Edits to a nanobody modelled against a Paenibacillus DUF3908 protein

The target is a DUF3908 family protein from an unclassified Paenibacillus, or possibly one domain of it. The site is mostly helical and mixes aromatic and acidic side chains.

Target sequence: MHNYKEFKKNFSQPVFGQYWKMFSAIQNNINDDEVRAFYPKNFFNDSKEKEFYALTDKNIFLFKESDAVVTISYFKEVRVEKLQLTRPYNRSEELQLEIKLCSGDKFIFDSMKDSNDDWAYHYVEYIEEIYKLLK

Starting nanobody: QVQLVESGGGLVQAGGSLRLSCAASGFTSSSNLNYWYRQAPGKEREWVAAILFGEDNTRYADSVKGRFTISRDNAKNTVYLQMNSLKPEDTAVYYCNVLRRRRGFVFEDYWGQGTQVTVSA

Predicted structure:
């Protein structure tokens, strides 16, 4: 599945022009085919700053837009110390993944907090793809 | 199967109002993306308005901001475009477009057949 390519295809239209700088930053740093998992944190929440995560076989890229600046954080050849997946019983729209790298860097993906009511269930799928890639 | 049927177009004088409807059948989901586009004679189709998720996340092209309002009635599976303060340059065929989410970031793209809006001076 070419998840990032599909995201770009559907969300690069004029209505999403505010993200053109984010897409350009990703394209300048990663070939589309190298992206194994993609997580657009806060994309569907207008009150929060956007953080796009692109995961390759060995690396994590974080693209963050704040105050008309795109910040690129490149975590090269990551080694995972801990993966913690939390799935509440009987709440299919809720999933949290904590990733702790040997470097001490930590990431938390939370389907409810990172999306909205309409999209939380779909963010479960995105989190599961990241978990599969890293485990 | 999915069908989108636009209605509510017609002839109106400048300054007037129209309300377009796009009735969908064959699916219901709040995670769809809902758009209105328009195409004037001899021009490319252009985006007009969107609902990205729920009623609260609406977006508009600069040319229609403050005059047009997109809304959605989930119980009726219908998307509306309220067009106020119409201008001759708003004359176009208006199309509703639905991106139905499948899995991951894959969407199915559905279009209505269009409804004509004509604004006379």
């Amino acid at each position: 599945m070419h998840n990032y390519k599909e995201f770009k295809k559907n969300f690069s239209q004029p209505v999403f022009g505010q993200y053109w700088k984010m897409f350009s930053a990703i394209q300048n740093n990663i070939n589309d085919d190298e992206v194994r998992a993609f997580y657009p944190k806060n994309f569907f929440n207008d009150s929060k700053e956007k953080e796009f995560y692109a995961l390759t076989d060995k690396n994590i890229f974080l693209f963050k837009e704040s105050d008309a600046v795109v910040t690129i954080s490149y975590f090269k050849e990551v080694r995972v110390e801990k993966l913690q997946l939390t799935r509440p019983y009987n709440r299919s729209e809720e999933l949290q993944l904590e990733i702790k790298l040997c470097s001490g860097d930590k990431f938390i993906f939370d389907s409810m907090k990172d999306s909205n009511d309409d999209w939380a269930y779909h963010y479960v799928e995105y989190i599961e793809e990241i978990y599969k890639l890293l485990k | 199967q999915v069908q989108l049927v636009e209605s509510g177009g017609g002839l109106v004088q400048a300054g007037g109002s129209l309300r377009l409807s796009c009735a969908a059948s064959g699916f219901t989901s709040s995670s769809n993306l809902n758009y209105w586009y328009r195409q004037a004679p001899g021009k490319e189709r252009e985006w007009v308005a969107a609902i990205l998720f729920g009623e609260d996340n609406t977006r508009y092209a600069d040319s229609v901001k403050g005059r047009f309002t997109i809304s959605r009635d989930n119980a009726k599976n219908t998307v509306y475009l309220q067009m106020n303060s119409l201008k001759p340059e708003d004359t176009a065929v208006y199309y509703c477009n639905v991106l139905r989410r499948r899995r991951g970031f894959v969407f199915e793209d559905y279009w209505g057949q269009g409804t004509q809006v004509t604004v006379s001076a």

Target helices supply N3, E6, F7, N10, F11, V15, F16, W119, H122, E125, Y126 and E129. F38 and P40 are strand residues, and F44, D46, N116 and D118 lie in loops. Numbering is sequential along each chain, and all edits are in the binder. Nothing here is measured: structures and outcomes alike are computed predictions.

The first mutant changes F to G at position 53 in CDR2, where the ring rests against target F44, D118 and W119. Predicted affinity falls, and the starting sequence remains the working design. The mutant cannot be placed reliably, suggesting that in this sequence context the ring helps seat CDR2.

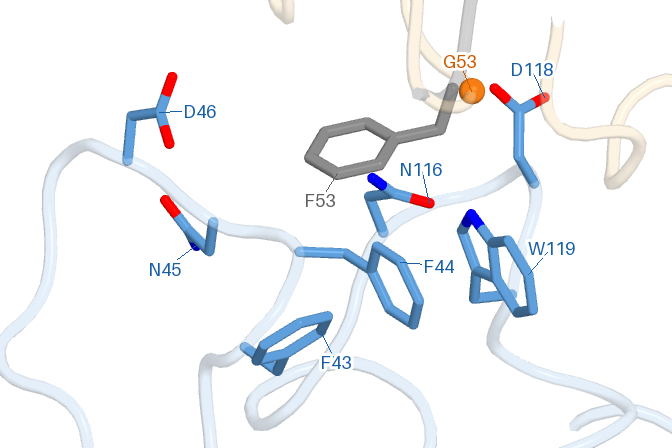
F to G at position 53, with the old side chain gray, the new residue orange and target residues, including F44, D118 and W119, blue. The close-ups each come from a single predicted structure, whose polar contacts are dashed; only those that persist from model to model count as bonds in the text.

The next mutant combines G to K at position 54, R to H at 59 and F to D at 107. The G54 backbone hydrogen-bonds to target D118, R59 touches target V15 and pairs with D46, and F107 lies against target N10, F11 and W119. Binding is expected to be far weaker than the working design's, and the edits are dropped. No dependable pose emerges. A carboxylate facing aromatic rings is a plausible cause, though no edit is isolated.

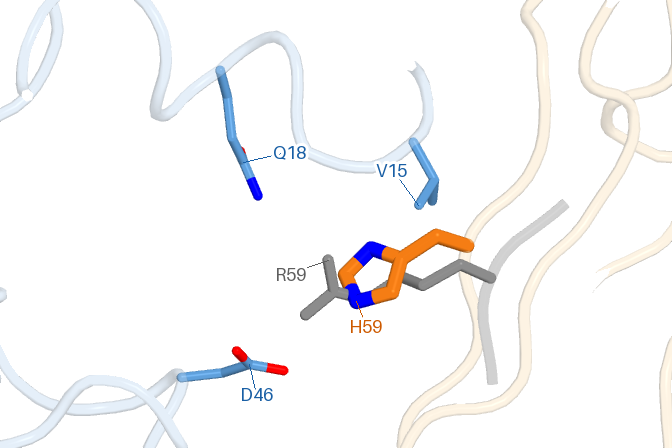
R to H at position 59, with target V15, Q18 and D46.

F to G at position 53 returns with two CDR3 edits, R to Y at 101 and V to S at 106. R101 contacts target W119 and H122 and forms a salt bridge with E125, while V106 touches target E6. With these edits the binder gains predicted affinity and becomes the working design. Y101 lies against target W119 and H122 and hydrogen-bonds to Y126, S106 keeps the contact with target E6, and G53 only grazes the target. Binder F105 now reaches target W119. Aromatic packing by Y101 may offset the missing F53 ring, although S106 could contribute.

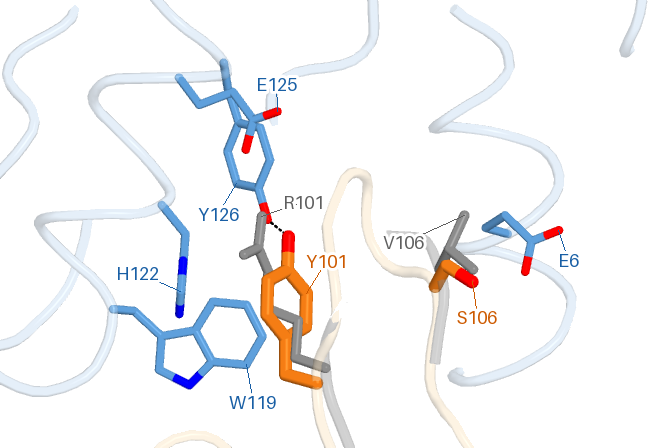
R to Y at position 101 and V to S at 106, with target E6, W119, H122 and Y126.

Another mutant carries Y to Q at position 35, G to A at 54 and Y to V at 101. Y35 skims target V15 and F16, G54 bonds to target D118, and Y101 has the contacts just described. The predicted effect on binding is strongly unfavorable, so the working design stands. The mutant's placement is uncertain. Valine lacks tyrosine's reach and hydroxyl, which may explain part of the loss.

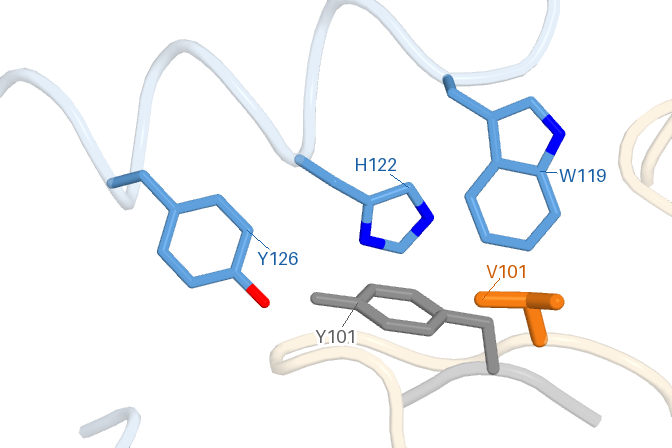
Y to V at position 101, with target W119, H122 and Y126.

S to E at position 31 replaces a CDR1 serine that touches target W119 and hydrogen-bonds to H122 and the D118 backbone. With this edit, the modelled complex is far less stable, and serine stays. No reliable pose is found. Glutamate is probably too long here, and target D118 may repel it.

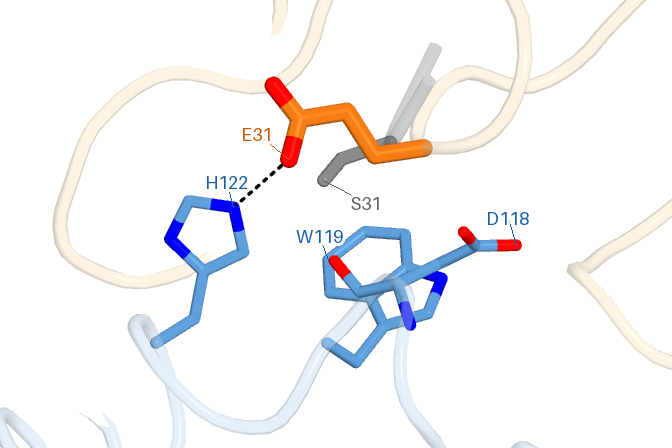
S to E at position 31, with target D118, W119 and H122.

Next come S to R at position 30, E to H at 55 and F to Y at 105. S30 hydrogen-bonds to target D118, E55 has no steady partner, and F105 sits in a pocket that includes target F7, P40 and Y126. Predicted affinity is about level, and the edits are not kept. R30 forms a salt bridge with target D118, Y105 adds a hydrogen bond to the target F38 backbone, and H55 remains free. The new polar contacts may only repay the cost of shedding water.

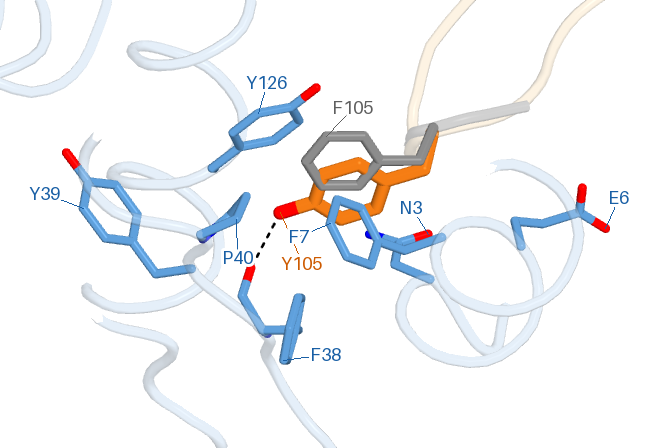
F to Y at position 105, with target F7, F38, P40 and Y126.

F to Y at position 105 is then joined by R to L at 59 and F to M at 107, altering the pocket residue and the contacts with target V15, N10, F11 and W119. We would expect much weaker binding, and the working design is retained. The complex has no trustworthy geometry. Because Y105 is tolerated in the previous mutant, suspicion falls on losing R59, the F107 ring or both.

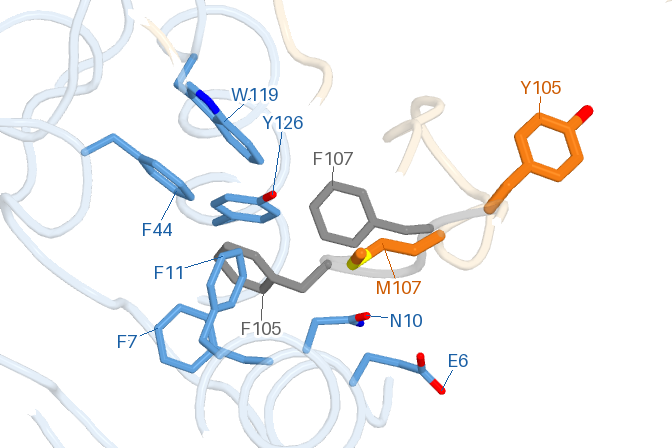
F to Y at position 105 and F to M at 107, laid onto the earlier design's pose, with target F7, N10, F11 and W119.

G to K at position 53 adds a long, charged side chain where glycine brushes target D118 and W119. The binder shows a large computed loss of affinity, and glycine stays. No pose is reliable, but lysine may fit poorly beside the tryptophan despite the nearby acid.

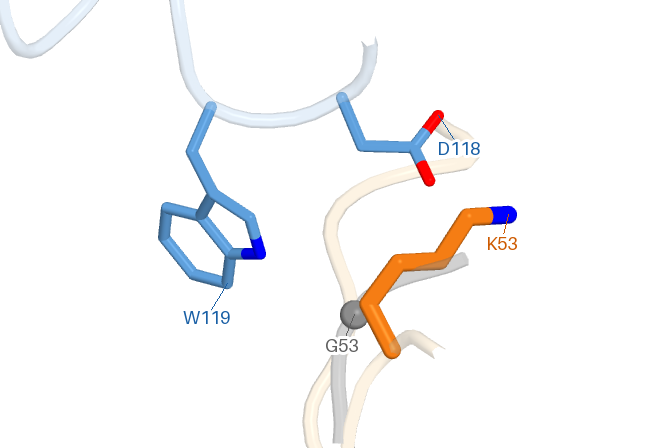
G to K at position 53, with target D118 and W119.

S to G at position 31 removes the side chain beside target D118, W119 and H122. The binding prediction is favorable, and this mutant becomes the working design. G31 hydrogen-bonds through its backbone to target D118 and H122. Binder L33 gains contact with target F16, and Y101 with target E125 and Y126, though S30 loses its hydrogen bond. Together with the glutamate result, this suggests that CDR1 benefits from a close backbone approach.

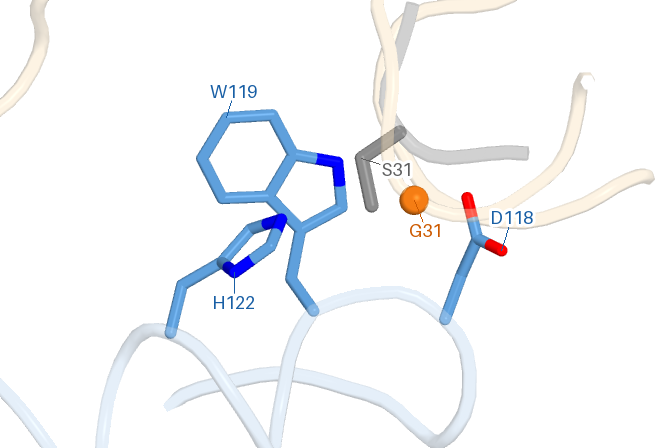
S to G at position 31, with target D118, W119 and H122.

L to G at position 99 alters a CDR3 residue with no steady target contact. The resulting complex is predicted to be far less stable, and leucine is retained. The mutant has no clear pose, and interface contacts do not explain the loss. Leucine may support the loop's shape.

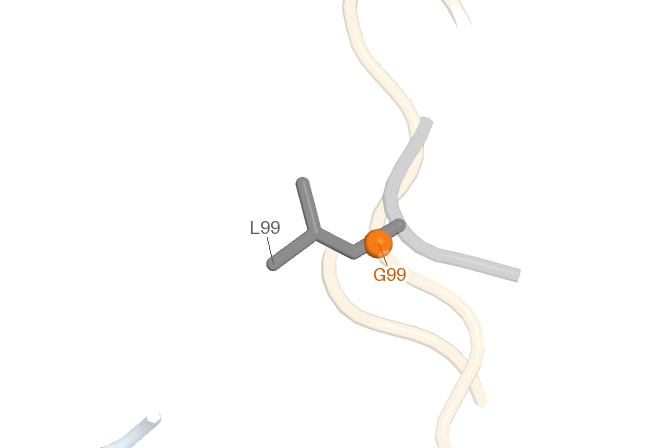
L to G at position 99, with no target residue near enough to draw.

E to P at position 55, D to S at 56 and R to L at 102 all replace residues without lasting target contacts. Predicted affinity drops, and the edits are discarded. S56 grazes target D46, while G31 loses both backbone bonds and Y101 its packing against target Y126. An indirect shift of the loops seems likely.

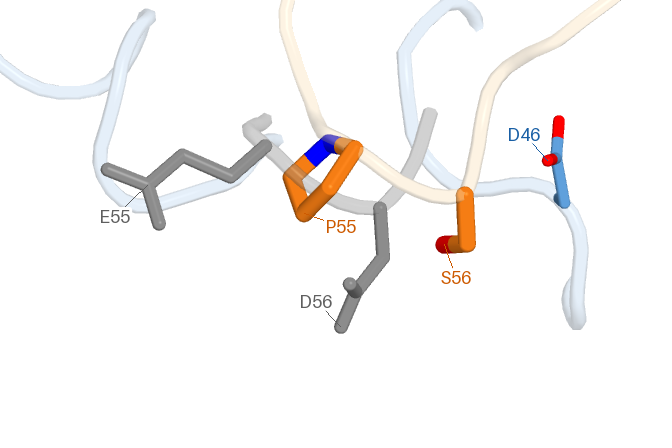
D to S at position 56 and E to P at 55, with target D46.

N to Q at position 34, E to P at 55 and R to K at 100 likewise change residues with no steady target partner. Expected binding is on par with that of the working design, which stays. The new residues also make no steady contact, so these substitutions appear tolerated.

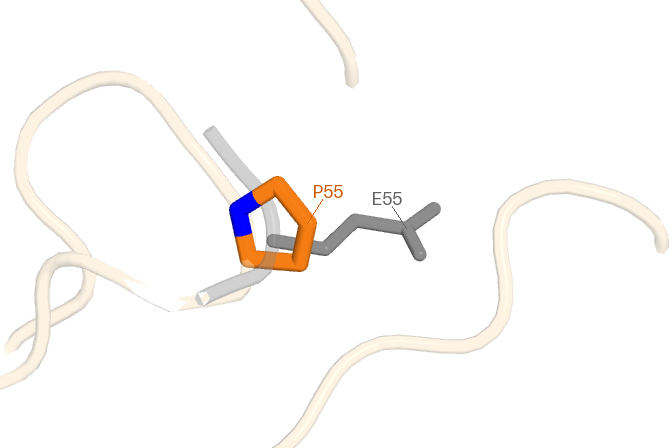
E to P at position 55, with no target residue near enough to draw.

S to L at position 29, another residue without a steady target contact, now accompanies N to Q at 34 and E to P at 55. The binder shows a gain in modelled affinity, and all three edits are carried forward. P55 lightly touches target D118, and S30 regains its hydrogen bond to that residue. L29 has no steady contact but may shape CDR1, although this mutant also differs from the previous one in keeping R100.

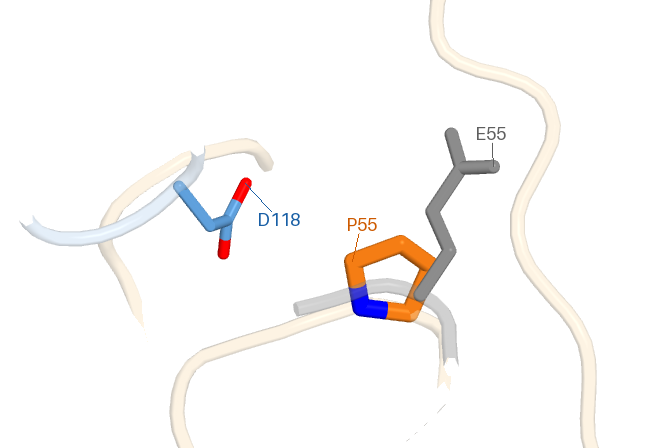
E to P at position 55, with target D118.

F to D at position 105, S to F at 106 and F to Q at 107 rewrite the stretch that fills the target's F7 pocket and covers its E6, N10, F11 and W119. The binding forecast is strongly unfavorable, and the working design stands. D105 sits near the like charge of target E6, Q107 loses steady contact, and F106 moves onto target N10 and F11. One relocated ring apparently cannot replace the original pair.

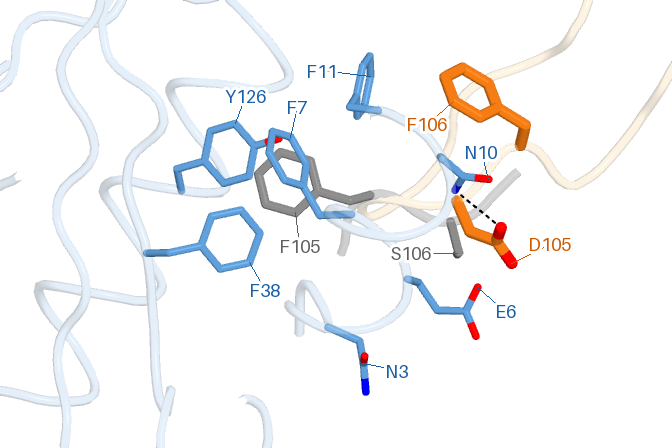
F to D at position 105 and S to F at 106, with target E6, F7, N10 and F11.

A further mutant has R to G at position 59, G to Q at 104 and S to G at 106. R59 contacts target V15 and D46, the G104 backbone bonds to target E125, and S106 touches target E6. With these edits, the computed complex is much less stable, and none is kept. The new residues only skim the target, and binder L33 and Y101 both lose their packing on target W119. Losing the salt bridge to target D46 and reshaping CDR3 may both contribute.

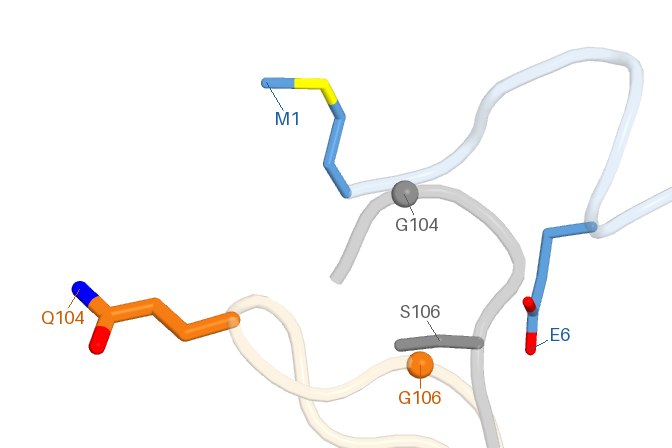
G to Q at position 104 and S to G at 106, with the old binder laid onto the new pose, and target M1 and E6.

The best design carries L29, G31, Q34, G53, P55, Y101 and S106. It is predicted to bind far better than the starting nanobody, through a confidently modelled interface.

Final sequence: QVQLVESGGGLVQAGGSLRLSCAASGFTLSGNLQYWYRQAPGKEREWVAAILGGPDNTRYADSVKGRFTISRDNAKNTVYLQMNSLKPEDTAVYYCNVLRYRRGFSFEDYWGQGTQVTVSA

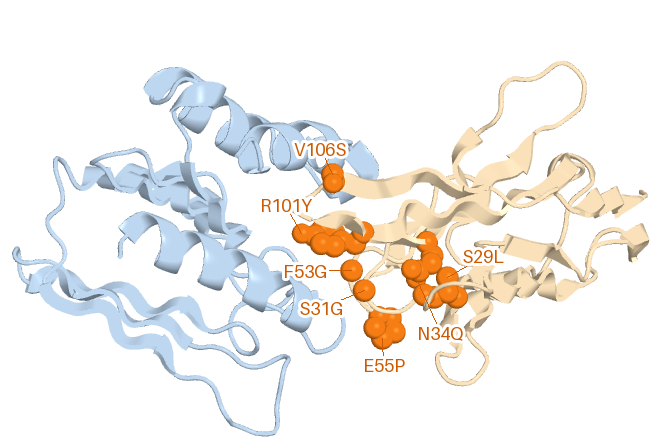
The final complex, with the target pale blue, the binder pale orange and side chains that differ from the start as orange spheres.

The predictions favor aromatic CDR3 side chains against this target's aromatic surface: Y101 on target W119, H122 and Y126, F105 in the pocket of target F7, F38 and P40, and F107 on target F11 and W119. Binder L33, W47 and L52 extend the hydrophobic cover over target F11, V15 and F16. Binder R59, R72 and R103 pair with target D46, D118 and E129, respectively, though no single edit tests these bridges.

Glycine suits positions 31 and 104, and position 53 when Y101 and S106 are present, with each bonding to the target through its backbone. The predictions disfavor long charged residues at 31 or 53, combinations that remove the CDR3 rings or R59, and trimming L99 to glycine, even though it makes no steady contact with the target.